The target is a cupin type-2 domain-containing protein from Actinomycetota.

Target sequence: MGRHPVYLESMDMLPVEITTATETLRVGSELATVLATTEETNGDLFAVELQMPPGGGPPVMHRHAPSEIYRVLSGEFAFYITGPDGTTTRRVAGAGETVTLAGDTPHTVRNESTEDAVAFQVHAPGGPMEGFIRSAAELAADHPPTIEEVLDIAERNGIELLGPVPDVHPSW

Starting nanobody, numbered sequentially: QVQLVESGGGLVRTGGSLRLSCAASGSSYPAPRMKWYRQAPGLQREWIATIDLGGYTYYASSVEGRFTGSRENEETVYLYLNNLEPEDTAVYYCEVDVALFDFGYWGQGTQVTVSS

Co-folded model of the target and the binder:
């Protein structure tokens, strides 16, 4: 007999259940498998497993109020993070490593390697990024989105675009 | 509206070279991030190169050392295909990213055929 959630039965909700995630949202070249929705966590968290192909990732620096955590499961991600002093650094995280992005930290993340990269990713609070990701997946379903459409969903979900990624790559 | 036009494909012999070009017009960013993909018959589309804002490039391991990407100007990028092998036969596509996403507009593709 499985676990019986304490408050599930009244209106159904439940508290704790082991599930297999089946919802997948395509956001550009990336796949987000939904592990926990904002609604399931009373607004607190949105969690996904993110798969980012080689060359993928947001093309511009951005920021937003929700904090993010990445736990890298396979491959590697390059994080560009702007610190309080305005300096942007590039840091690579591979399997078994964790990156924490406090809310409003300017950043982007991309896969500069030749293999797929996979991470467990959590957003807190969950609403803004879940809203953004679902709107993005919907826009991409039928046609390439226009720049105006992308800017609109970013604004509605509190995502600020900050411009080009600074060149911090090692020179040869 | 963003529009992309690929060109430069053709038939070459093993060991030959080609230069592909992609012109993207109507983008709201100067020098937008652009990517090259290819699709061989019966296979899925494969990422092969990314040309970043400002012209920095990254390559798939299958083509690194043989293919070189470059940005000509704010709208046009090239892909130089060197030392071509029959396995490089494919339709080559250019894609330009839109703002916050790594997706956007695609061209119609240009065919590259490498004969033995």

All structures and binding effects here are computed predictions that would need testing in the laboratory.

The first step mutates the nanobody's CDR3 with Asp102→Thr, Phe103→Tyr and Tyr105→Ser. Asp102 hydrogen-bonds to target Ser29 and Gly57, Phe103 rests against target Val27, Gly28, Ala140 and Pro145, and Tyr105 meets target Pro144. Modeling suggests much looser binding than for the starting design, which remains the incumbent. No reliable pose emerges, so the cause is unclear.

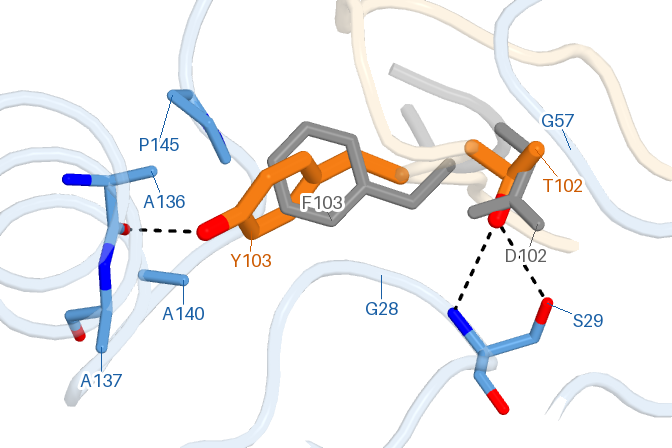
Phe103→Tyr and Asp102→Thr near target Ser29, Gly57 and Ala140, with old side chains gray, new ones orange and target residues blue. Dashes in these pictures mark polar contacts in a single prediction; the discussion ignores those that don't recur across predictions.

Next come Asp52→Tyr in CDR2, Phe101→Gly and Phe103→Ala. Asp52 forms a salt bridge with target Arg110, while Phe101 contacts target Val27 and Phe132, beside Phe103. This variant is predicted to bind far less strongly. Its placement is uncertain, but removing both phenyl rings plausibly sacrifices hydrophobic contact.

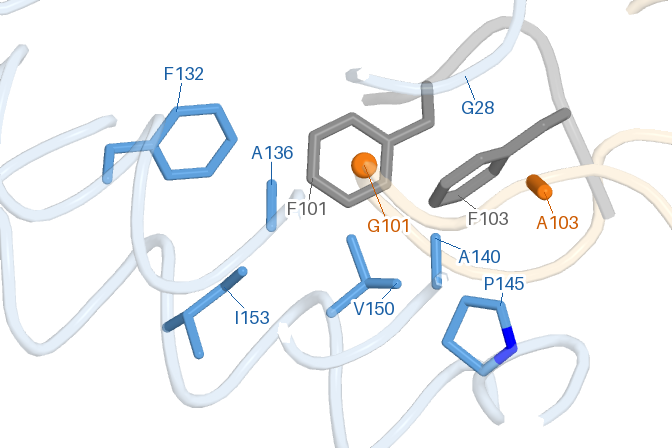
Phe101→Gly and Phe103→Ala, overlaid on the earlier pose, near target Phe132, Ala136 and Ala140.

Gly54→Ser alters a CDR2 residue with no stable contact, and Phe101→Pro replaces the ring against target Val27 and Phe132. In this model, the pair improves binding and becomes the incumbent. Ser54 reaches target Asp167, Pro101 keeps the old partners and adds target Ala136, and the binder's Leu100 gains target Pro58. Proline may brace the loop while staying nonpolar, although either mutation could supply the gain.

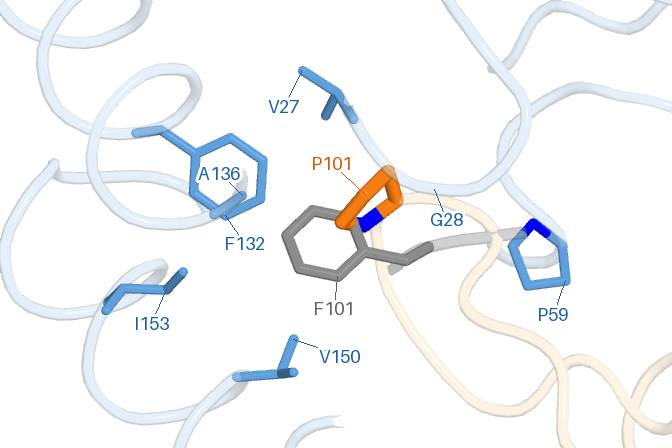
Phe101→Pro beside target Val27, Phe132 and Ala136.

The next step combines Tyr59→Phe, Asp97→Ala, Pro101→Met and Tyr105→Leu. Besides Pro101's contacts, Tyr59 grazes target Thr114, Asp97 touches target Pro59, and Tyr105 meets target Pro144 and hydrogen-bonds to the target backbone at Pro145. Predicted affinity falls sharply. With no dependable pose, lost proline rigidity is only one possible explanation.

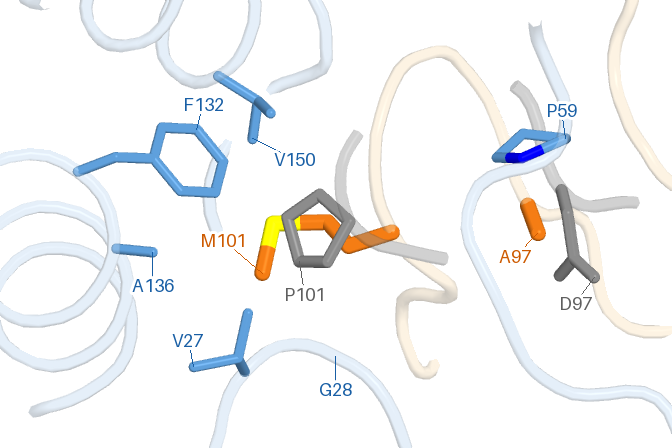
Pro101→Met and Asp97→Ala near target Val27, Pro59 and Phe132.

In CDR2, Asp52→Phe and Tyr56→Arg replace the partners of target Arg110 and His169, respectively. The variant is expected to engage the target far more weakly than the incumbent. The model cannot place it reliably, though an aromatic ring at 52 may fit poorly beside the target's arginine.

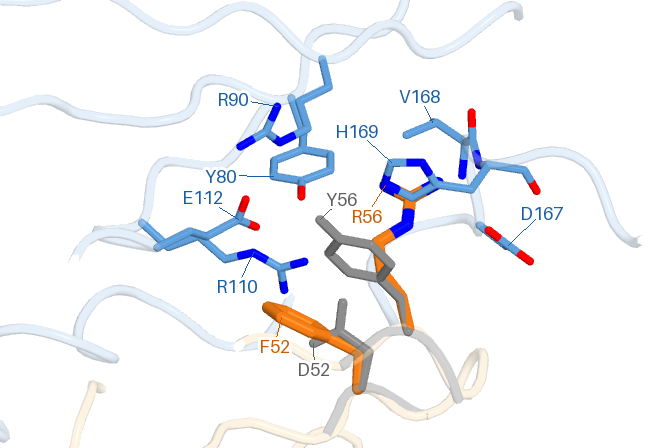
Tyr56→Arg and Asp52→Phe, overlaid on the earlier pose, near target Tyr80, Arg110 and Glu112.

Tyr56→Trp, Tyr58→Asn, Asp97→Tyr and Tyr105→Leu change residues touching target His169, Glu112, Pro59 and Pro144–Pro145, respectively. Computed binding trails the incumbent's by a wide margin. No clear pose accounts for this, but Asn58 gives up an aromatic surface that may matter.

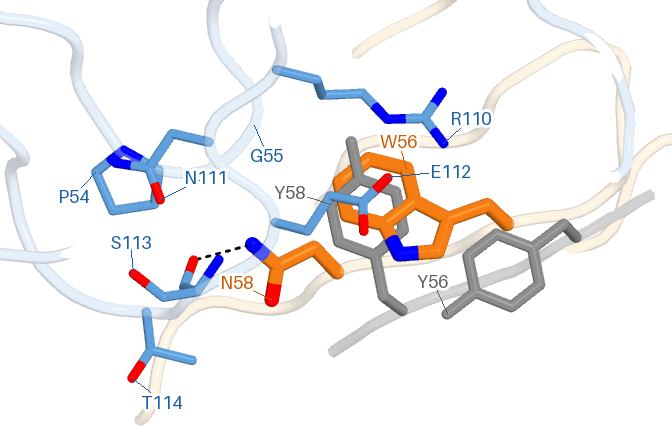
Tyr58→Asn and Tyr56→Trp near target Arg110, Glu112 and Thr114.

Now come Lys35→Glu in CDR1, Asp102→Gln and Phe103→Leu. Lys35 hydrogen-bonds to the backbone of target Gly55, Asp102 bonds to target Ser29 and Gly57, and Phe103 covers a patch including target Ala136, Ala140 and Val150. Modeling suggests that binding loosens greatly. The pose is unresolved, though glutamate cannot donate the hydrogen bond that lysine does.

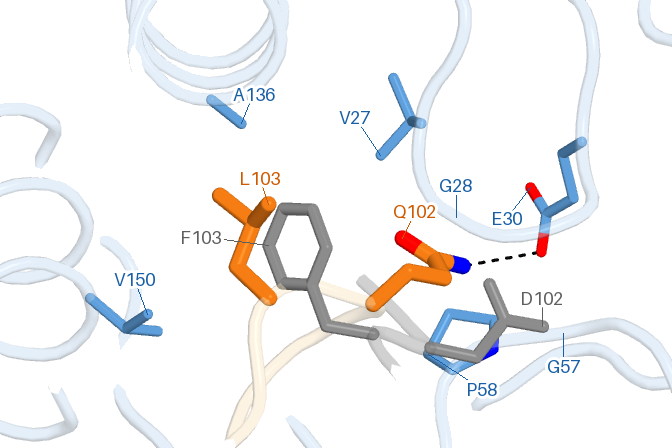
Asp102→Gln and Phe103→Leu near target Glu30, Gly57 and Val150.

Arg33→Glu and Lys35→Arg in CDR1 accompany Leu53→Phe. Arg33 bonds to the backbone of target Gly57 and touches target Pro59, close to the like-charged target Arg110. Lys35 bonds to target Gly55, and Leu53 meets target Pro164. This variant is expected to bind much less strongly. Glu33 forms a salt bridge with target Arg110 and Phe53 adds target Pro59, but the Gly57 bond and Asp52's salt bridge disappear. Arg35 keeps its bond while putting positive charge near target Arg110, so the new ion pair may not repay its costs.

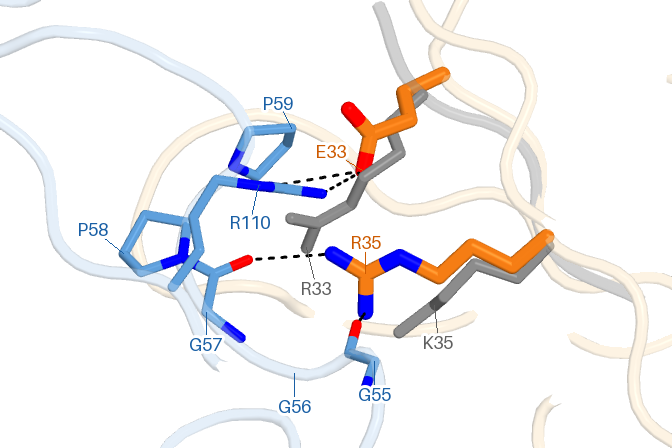
Arg33→Glu and Lys35→Arg near target Gly55, Gly57 and Arg110.

The following step makes Arg33→Gln, Tyr59→Arg and Asp102→Asn. Arg33 and Asp102 both bond to target Gly57, while Tyr59 only brushes target Thr114. In this model, the binder becomes far worse at binding. No trustworthy pose explains why, although even a conservative change at 102 might disturb its hydrogen bonds.

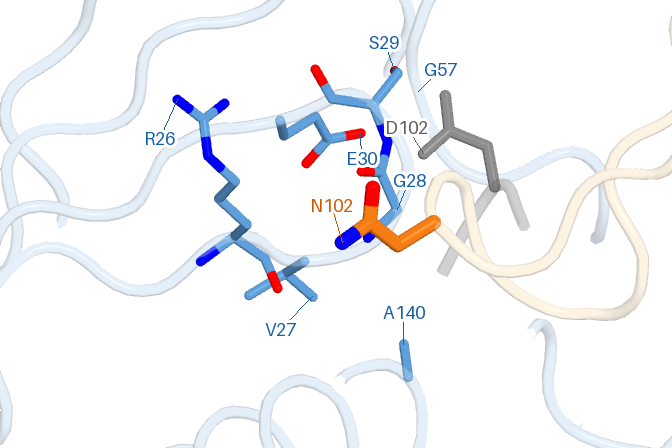
Asp102→Asn, overlaid on the earlier pose, near target Ser29, Glu30 and Gly57.

Arg33→Gln is then combined with Leu100→Phe and Asp102→Gly. Between the two residues bonded to target Gly57, Leu100 occupies a pocket of target Pro58, Val60, His62, Phe132 and Leu161. Predicted affinity is reduced. The pose shifts: Gln33 bonds to target Arg110, Phe100 contacts target Val27, Pro58 and Phe132, and Gly102 only skims the surface. Pro101 leaves target Phe132 and Ala136, and Lys35 loses its bond. Removing Asp102's side chain may unmoor the loop.

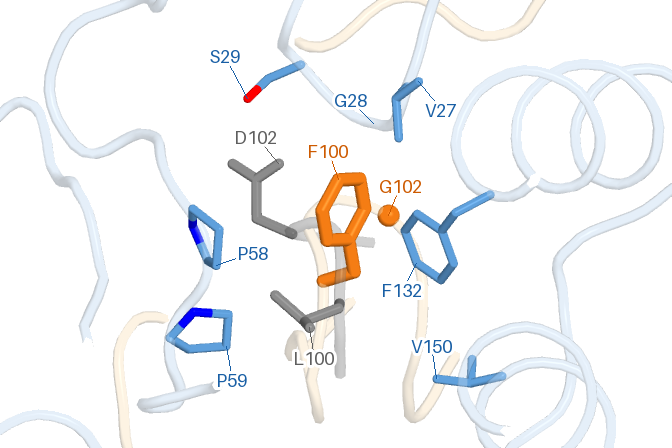
Leu100→Phe and Asp102→Gly near target Ser29, Pro58 and Phe132.

Asp52→Phe and Phe103→Tyr alter the partner of target Arg110 and the ring against target Ala136, Ala140 and Val150. The variant is predicted to engage the target far less strongly. Without a settled pose, either bulk at 52 or a hydroxyl on that nonpolar patch could be responsible.

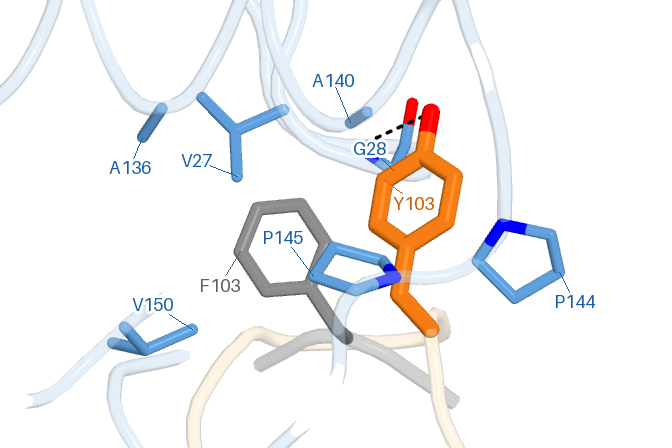
Phe103→Tyr near target Ala136, Ala140 and Val150.

Next are Pro32→Ile, Arg33→His, Tyr56→His and Leu100→Asn. Pro32 touches target Pro59 and Pro164, Arg33 bonds to target Gly57, Tyr56 meets target His169, and Leu100 sits in its pocket. Modeled binding falls far behind the incumbent's. The pose is uncertain, but a polar amide would likely suit that largely hydrophobic pocket poorly.

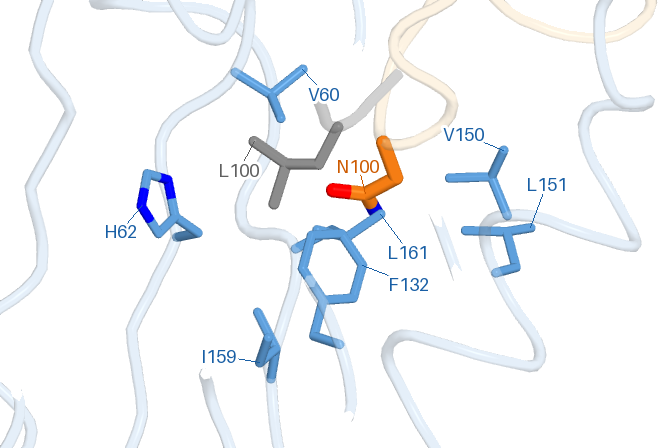
Leu100→Asn, overlaid on the earlier pose, near target Val60, Phe132 and Leu161.

Val98→Ala and Pro101→Leu change CDR3 residues lying against target Ile147 and against target Val27, Phe132 and Ala136, respectively. The modeled complex suggests looser binding. Ala98 makes only glancing contacts, and Leu101 trades target Val27 for Val150. Leu100 loses target Pro58 and Phe103 loses target Ala136 and Val150, hinting that the loop sits less snugly.

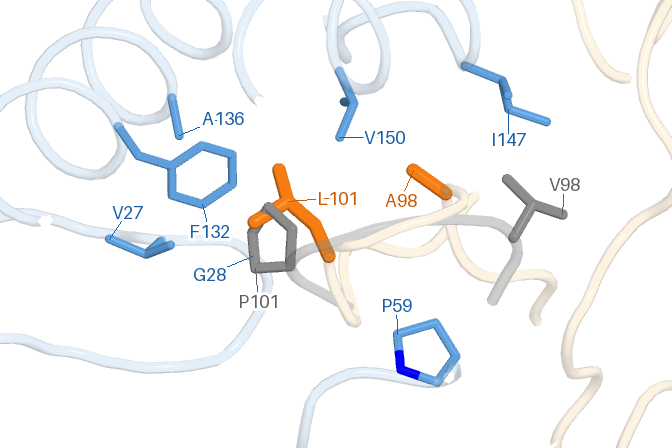
Pro101→Leu and Val98→Ala near target Phe132, Ile147 and Val150.

The next step makes Arg33→Gln, Tyr58→Phe and Ala99→Val. Arg33 lies near target Arg110, Tyr58 touches target Glu112, and Ala99 meets target Val150. This variant is predicted to bind more strongly, and all three mutations are carried forward. Gln33 gives up the target Gly57 bond but replaces charge repulsion with a hydrogen bond to target Arg110, which Phe58 also contacts. Val99 adds target Leu161, and Tyr56 bonds to target Glu112, while Leu100 loses part of its pocket. Less repulsion and fuller packing may both contribute.

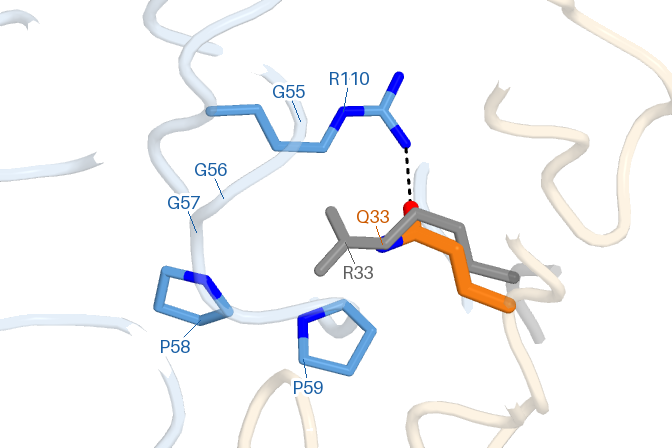
Arg33→Gln near target Gly57, Pro59 and Arg110.

Asp52→Leu, Leu53→Ser and Asp97→Glu replace the partners of target Arg110, Pro164 and Pro59, respectively. In this model, binding becomes much worse. No reliable complex forms, though serine at 53 would offer the target's proline little nonpolar surface.

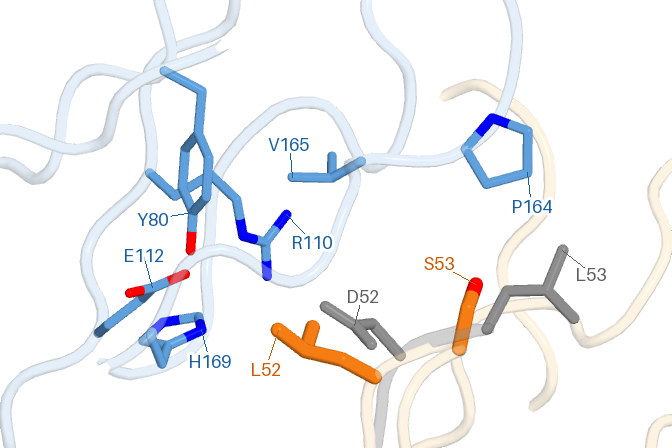
Asp52→Leu and Leu53→Ser near target Arg110, Pro164 and Val165.

Another step combines Pro32→Ala, Asp52→Leu, Tyr56→Arg and Leu100→Phe. In the incumbent, Pro32 has no stable contact, Asp52 pairs with target Arg110, Tyr56 meets target Glu112 and His169, and Leu100 touches target Phe132 and Val150. Predicted affinity improves, making this the incumbent. Ala32 contacts target Pro59 and Pro164, and Leu52 lies against target Arg110 and Val165. Arg56 forms a salt bridge with target Glu112 and bonds to target Tyr80, despite the nearby target Arg90. Phe100 reaches target Pro58, Val60, His62, Phe132, Ile159 and Leu161. Gln33 gains a bond to target Gly57, and Thr50 takes over Lys35's bond to target Gly55. Better pocket filling and the new ion pair plausibly help, but neither is isolated. Three of these mutations appeared earlier in losing variants, so their company evidently matters.

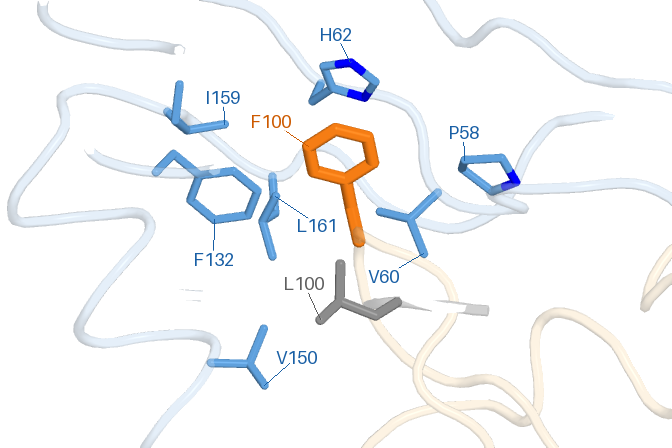
Leu100→Phe among target Val60, His62, Phe132 and Leu161.

This is the best design overall, predicted to bind far better than the start, with a confidently modeled interface.

Final sequence: QVQLVESGGGLVRTGGSLRLSCAASGSSYPAAQMKWYRQAPGLQREWIATILLSGRTFYASSVEGRFTGSRENEETVYLYLNNLEPEDTAVYYCEVDVVFPDFGYWGQGTQVTVSS

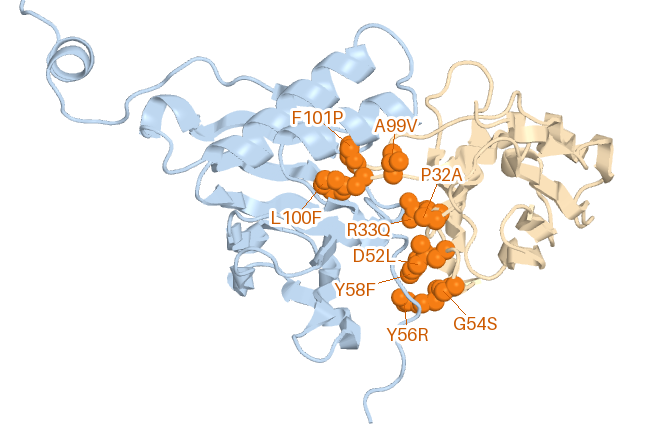
The final complex, with the target pale blue, the binder pale orange and side chains that differ from the start as orange spheres.

Against this target, the predictions favor a hydrophobic CDR3: valines at 98 and 99 against target Ile147 and Val150, phenylalanine at 100 in the pocket by target Phe132, proline at 101, and phenylalanine at 103 over target Ala136 and Ala140. Asp102 supplies a hydrogen bond to target Ser29. Around target Arg110 and Glu112, they favor neutral Gln33, aliphatic Leu52, positive Arg56 and aromatic Phe58, with Ala32 and Leu53 against target Pro164 and Ser54 beside target Asp167.

They disfavor aromatic rings at 52, a polar residue at 100, and replacing Leu53, Asp97, Pro101, Asp102, Phe103 or Tyr105. Every variant with such a change scored worse, but each carried other mutations too, so these cautions remain inferences.